# Side-chain replacements in a nanobody against a TonB C-terminal domain

The target is a TonB C-terminal domain-containing protein from a Betaproteobacteria bacterium.

Target sequence: MAPAPKPAPPPQAVKPAPPAEPVNPLKSMARDAKEYRKDAARHLYNKYPDKVFAGKLPPMLKAVGVIDVVVGPNGQVLELIWARPPRHVPEVMRDIEAMIRQAGPFPAPVNLRRVTYTETWLWHKSGQFQLDTLTEGQN

Starting nanobody, numbered sequentially along the chain: QVQLQESGGGLVQAGGSLRLSCAASGSLSNAHFTGWYRQAPGKQRELVAVILGERTAYADSVKGRFTISRDNAKNTVYLQMDSLRPEDTAVYYCNAFYRRGGYHDYWGQGTQVTVSS

Every structure and binding outcome described here is computed rather than measured.

Mutant 1. Two CDR2 replacements are made: Leu52 to Ile and Thr56 to Phe. Leu52 lies against target Asp132, while Thr56 has no stable target contact. Predicted affinity improves, and this mutant becomes the incumbent. Ile52 meets the target's strand residues Val64 and Leu122, and Phe56 forms a backbone hydrogen bond to target Gln138. Better hydrophobic matching may help, but neither replacement can be credited alone.

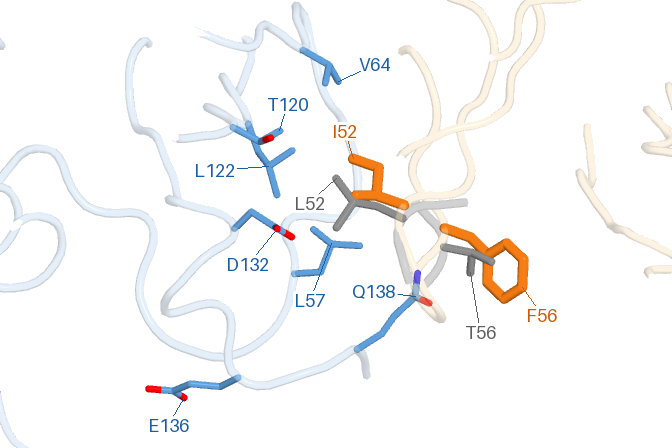
Leu52 to Ile and Thr56 to Phe near target Val64, Leu122, Asp132 and Gln138, with old side chains gray, new ones orange and target residues blue. Dashes in these pictures mark polar contacts in a single prediction; the text goes by what most predictions agree on, which may be fewer bonds.

Mutant 2. The replacement is Phe97 to Val in CDR3, where the ring covers target Val66, Ala83 and Arg84. The modelled complex shows greatly impaired binding. Valine only grazes Arg84, and the nanobody shifts, gaining some contacts but losing others, including its Tyr37 hydrogen bond to Arg84. The short side chain probably cannot span this patch.

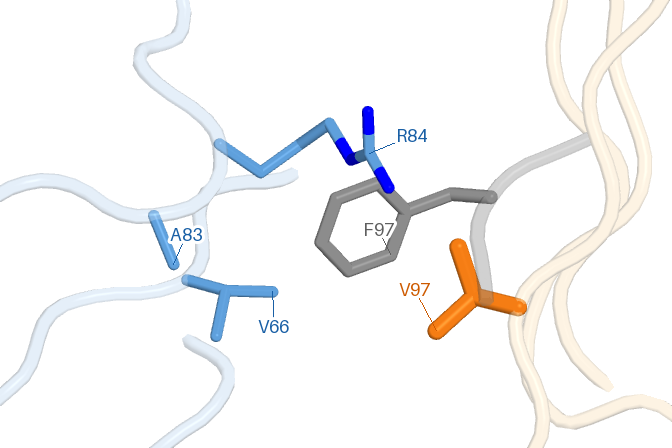
Phe97 to Val, with target Val66, Ala83 and Arg84.

Mutant 3. Arg99 to Met replaces a CDR3 residue that forms a salt bridge with target Asp132. The bottom line is improved predicted binding, and the incumbent now carries Met99. Methionine gives up the bridge and only brushes target Val66 and Thr118. An uncharged chain may suit that surface, but such light contacts do not explain the gain.

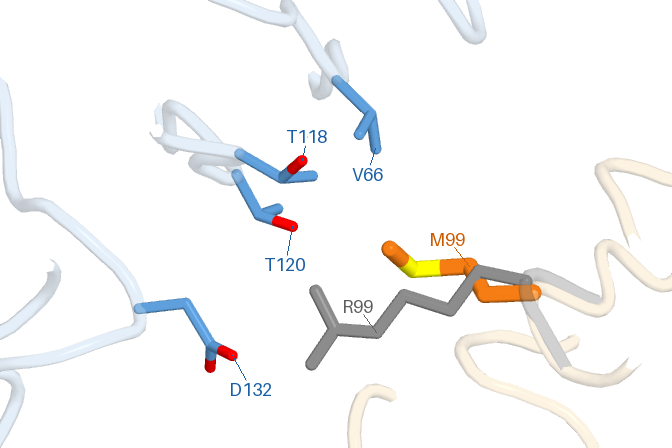
Arg99 to Met, with target Val66, Thr118, Thr120 and Asp132.

Mutant 4. Asn95 to Leu changes a CDR3 residue that hydrogen-bonds to target Arg84. Computed affinity worsens sharply. Leucine rests against the arginine but cannot accept a hydrogen bond, suggesting that nonpolar contact is a poor substitute for the small amide.

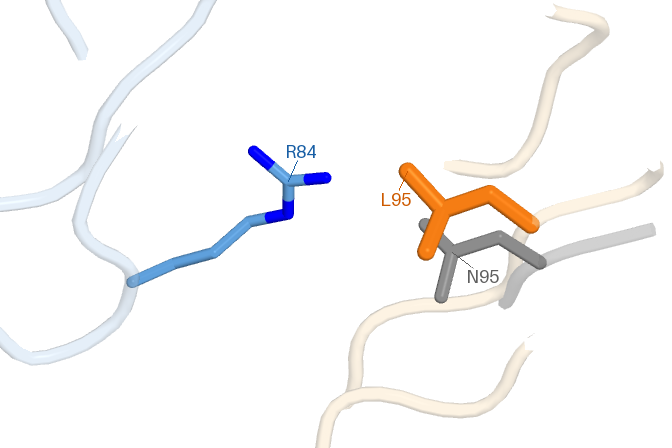
Asn95 to Leu, with target Arg84.

Mutant 5. The replacement is Ala59 to His in CDR2, where alanine makes marginal contact with target Leu61. Following this change, the complex shows impaired predicted binding. Histidine reaches Leu61 no better, so its added bulk and polarity bring no visible benefit; the contacts leave the loss itself unexplained.

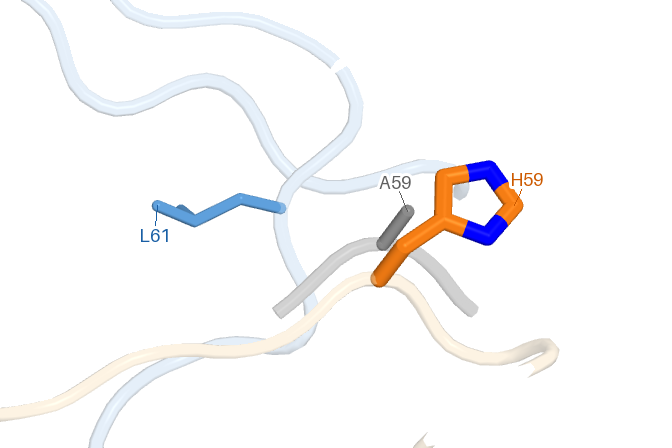
Ala59 to His, with target Leu61.

Mutant 6. Ile52 to Thr is combined with Phe97 to Val. In the incumbent, Ile52 contacts target Leu122 and Phe97 covers target Val66, Ala83 and Arg84. The net result is far poorer predicted binding. No reliable binding arrangement emerges. Both replacements remove hydrophobic surface, but Val97 is already damaging alone, so the effect of Thr52 is unresolved.

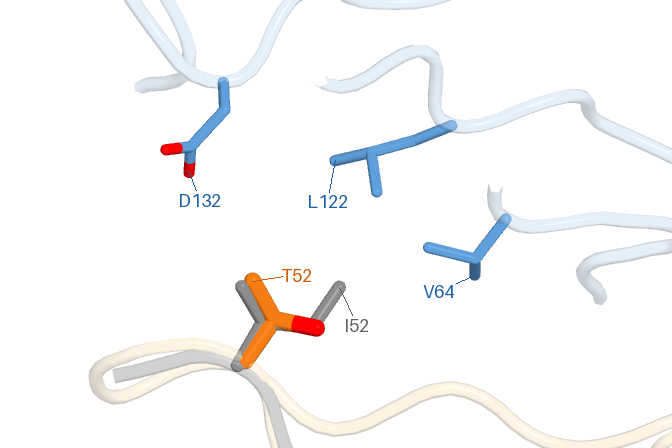
Ile52 to Thr, overlaid on the incumbent's pose, with target Val64, Leu122 and Asp132.

Mutant 7. Phe97 to Leu accompanies Tyr103 to Trp, both in CDR3. Phe97 sits on target Val66, Ala83 and Arg84; Tyr103 lies against target Asp68 and Ala83 and hydrogen-bonds to the aspartate. Modelled affinity drops steeply. Trp103 keeps that bond and also reaches target Val66 and Thr118, whereas Leu97 only skims its three partners. Lost aromatic packing at 97 would agree with mutant 2, although tryptophan may share the blame.

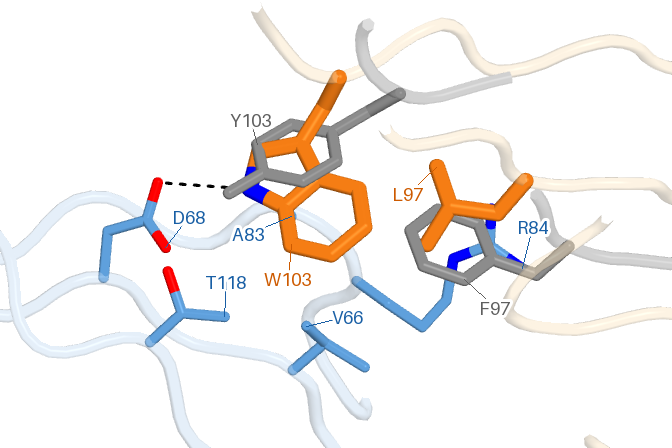
Phe97 to Leu and Tyr103 to Trp, with target Val66, Asp68, Ala83, Arg84 and Thr118.

Mutant 8. Asp105 to Tyr replaces the CDR3 carboxylate that forms a salt bridge with target Arg84. The complex shows severely impaired binding in the prediction. The nanobody cannot be placed with confidence, plausibly because a bulky neutral ring cannot reproduce the compact charge pair.

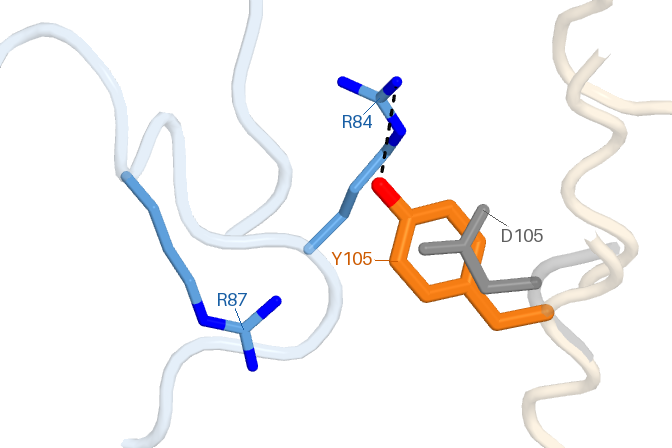
Asp105 to Tyr, with target Arg84 and Arg87.

Mutant 9. Asn95 to Arg and Asp105 to Glu alter two partners of target Arg84, which hold it by a hydrogen bond and a salt bridge, respectively. Overall, computed binding is much poorer. The model settles on no dependable pose. Arg95 could repel the target arginine, and the longer glutamate could misplace its charge, but the two effects cannot be separated.

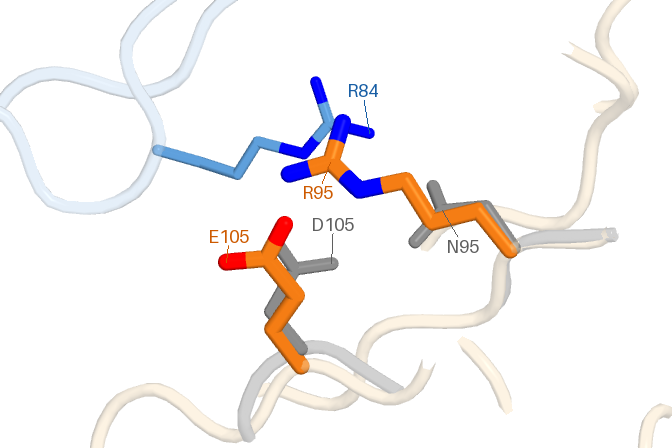
Asn95 to Arg and Asp105 to Glu, overlaid on the incumbent's pose, with target Arg84.

Mutant 10. The replacement is Tyr103 to Leu, at the residue that hydrogen-bonds to target Asp68 and lies against target Ala83. Predicted affinity worsens greatly. Leucine makes only faint contact with either, and new contact between binder Phe33 and target Val66 does not compensate. Losing both the ring and its hydroxyl is the likely cause.

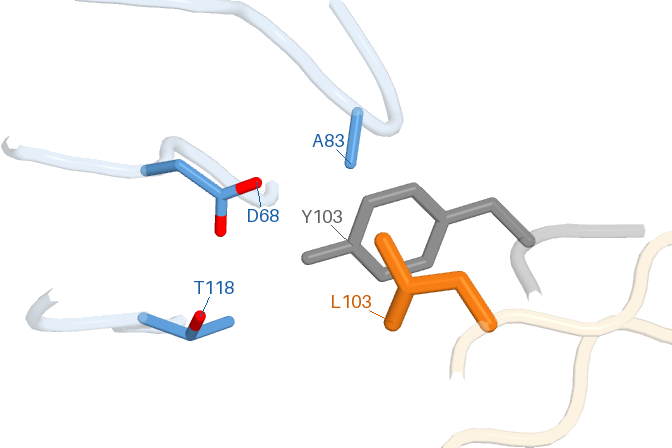
Tyr103 to Leu, with target Asp68, Ala83 and Thr118.

Mutant 11. Asn95 to Trp is paired with Tyr103 to His. The original residues hydrogen-bond to target Arg84 and Asp68, respectively, and Tyr103 also contacts target Ala83. With both changes, the modelled complex shows heavily impaired binding. Trp95 lies against Arg84 and His103 against Ala83, but both hydrogen bonds disappear. Either loss could contribute, and additional packing elsewhere does not offset the decline.

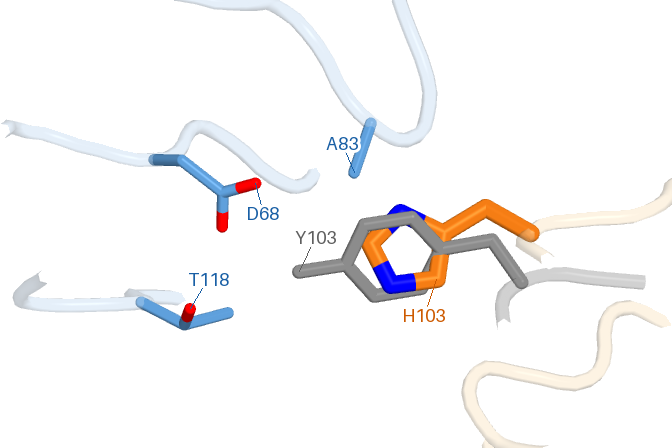
Tyr103 to His, with target Asp68, Ala83 and Thr118.

Mutant 12. Phe56 to Trp enlarges a CDR2 ring that, in the incumbent, only just reaches target Gln138. The upshot is improved predicted binding, and Trp56 is carried forward. The new residue packs against Gln138 and forms a backbone hydrogen bond to it. The broader indole probably steadies contact with this target loop.

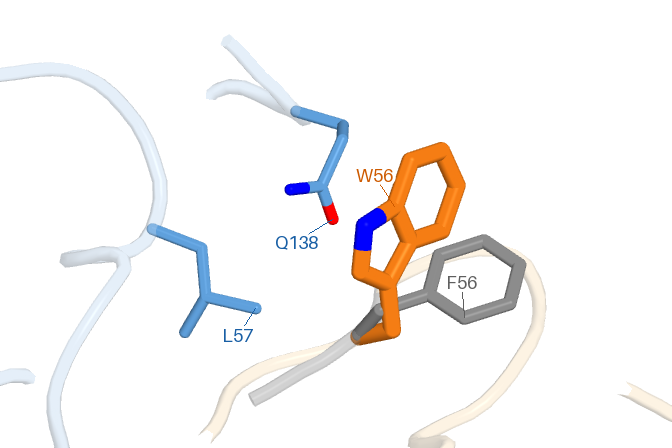
Phe56 to Trp, with target Leu57 and Gln138.

Mutant 13. Arg55 to Pro in CDR2 is combined with Tyr103 to Leu. Arg55 runs along target Leu57, Thr135, Gly137 and Gln138 and forms a salt bridge with target Asp132; Tyr103 engages target Asp68 and Ala83. Computed affinity falls steeply. No trustworthy pose is found. Proline lacks arginine's reach and charge and constrains the backbone, but Leu103 is harmful alone, leaving proline's share uncertain.

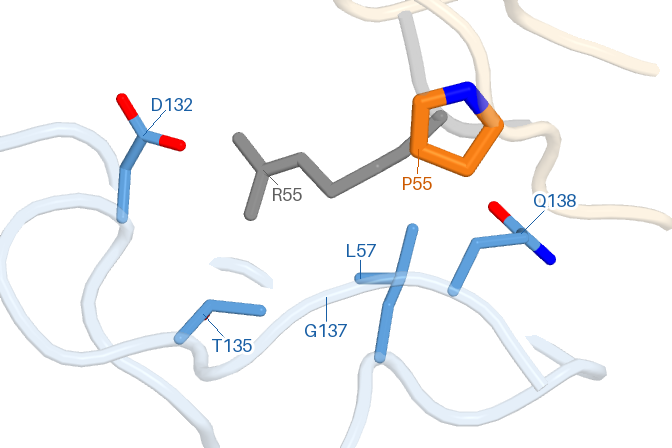
Arg55 to Pro, overlaid on the incumbent's pose, with target Leu57, Asp132, Thr135, Gly137 and Gln138.

Mutant 14. Tyr103 to Phe removes just the hydroxyl from a residue that hydrogen-bonds to target Asp68 and contacts target Ala83. The complex shows greatly impaired predicted binding. Phenylalanine still packs against both and also meets target Thr118, yet the hydrogen bond is gone. This points to the hydroxyl as a major contributor for which ring packing cannot substitute.

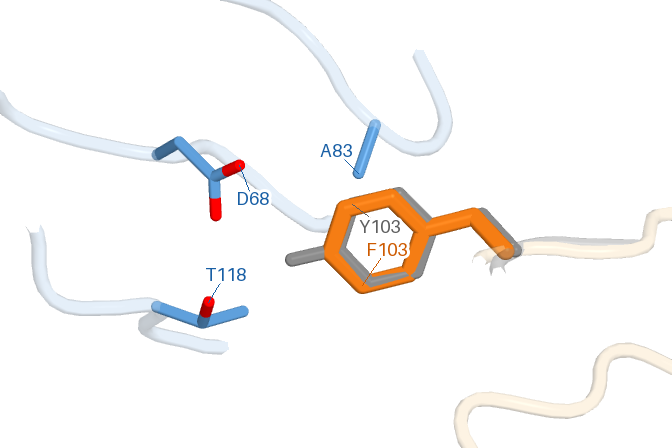
Tyr103 to Phe, with target Asp68, Ala83 and Thr118.

Mutant 15. The replacement is Phe33 to Arg in CDR1, where the ring rests on target Val64 and Arg84. On balance, modelled binding is far poorer. The predicted placement becomes unreliable. A positive side chain probably suits neither the hydrophobic valine nor the like-charged arginine.

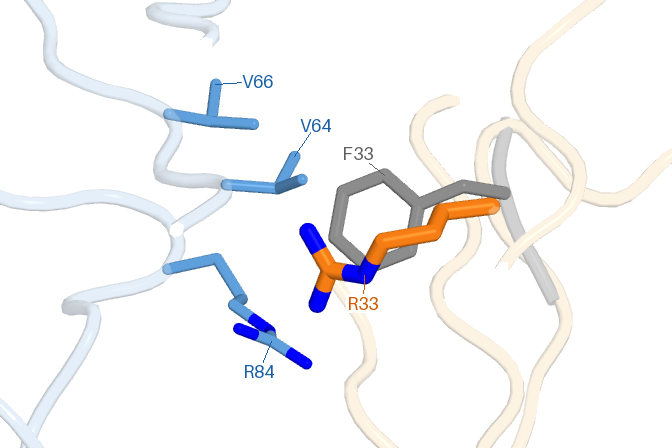
Phe33 to Arg, overlaid on the incumbent's pose, with target Val64, Val66 and Arg84.

Mutant 16. Asp105 to Asn changes a residue that packs against target Arg84 and forms a salt bridge with it. Predicted affinity worsens sharply. Asparagine scarcely reaches Arg84, and binder Trp56 also loses its packing against target Gln138. Because the size is nearly unchanged, the missing negative charge is the likeliest cause, consistent with mutant 8.

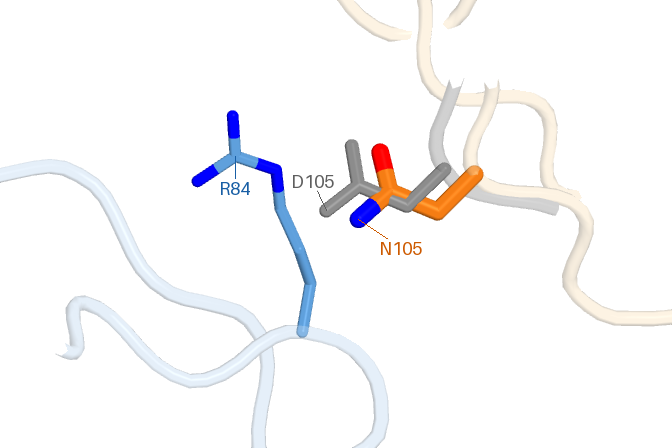
Asp105 to Asn, with target Arg84.

The best design is mutant 12, which differs from the start by Leu52 to Ile, Thr56 to Trp and Arg99 to Met. Its interface is modelled with confidence, and its predicted binding is far better than that of the starting nanobody.

Final sequence: QVQLQESGGGLVQAGGSLRLSCAASGSLSNAHFTGWYRQAPGKQRELVAVIIGERWAYADSVKGRFTISRDNAKNTVYLQMDSLRPEDTAVYYCNAFYMRGGYHDYWGQGTQVTVSS

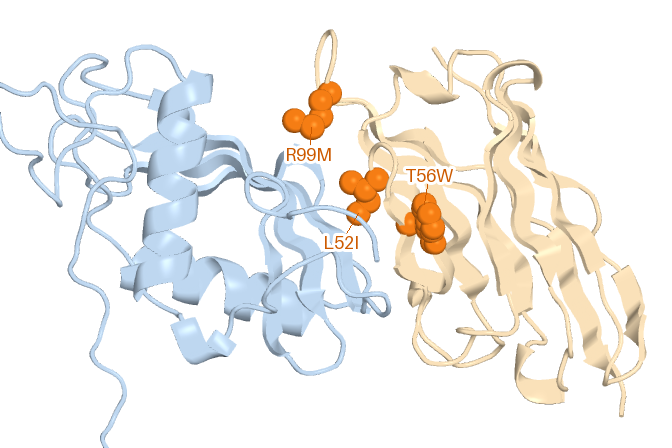
The whole final complex, with the target pale blue, the binder pale orange and side chains that differ from the start as orange spheres.

The predictions favor a binder that surrounds target Arg84 with complementary side chains: a negative Asp105, a small hydrogen-bonding Asn95, and the rings of Phe33 and Phe97, which also cover the neighboring hydrophobic strand surface. At target Asp68, they favor a ring bearing a hydrogen-bond donor, with Tyr103 the best tested. Binder Arg55 ties into the target loop around Asp132, and framework residues Tyr37 and Leu47 contact target Arg84 and Leu61, although none of these three is tested alone.

The predicted gains come from outside the Arg84 and Asp68 contacts, with hydrophobic Ile52 against target Val64, a large aromatic Trp56 against target Gln138, and an uncharged Met99. The predictions disfavor neutralizing binder position 105, placing positive charge beside target Arg84, shrinking the ring at 97, introducing histidine at 59, and trading the hydrogen bonds at 95 or 103 for packing alone.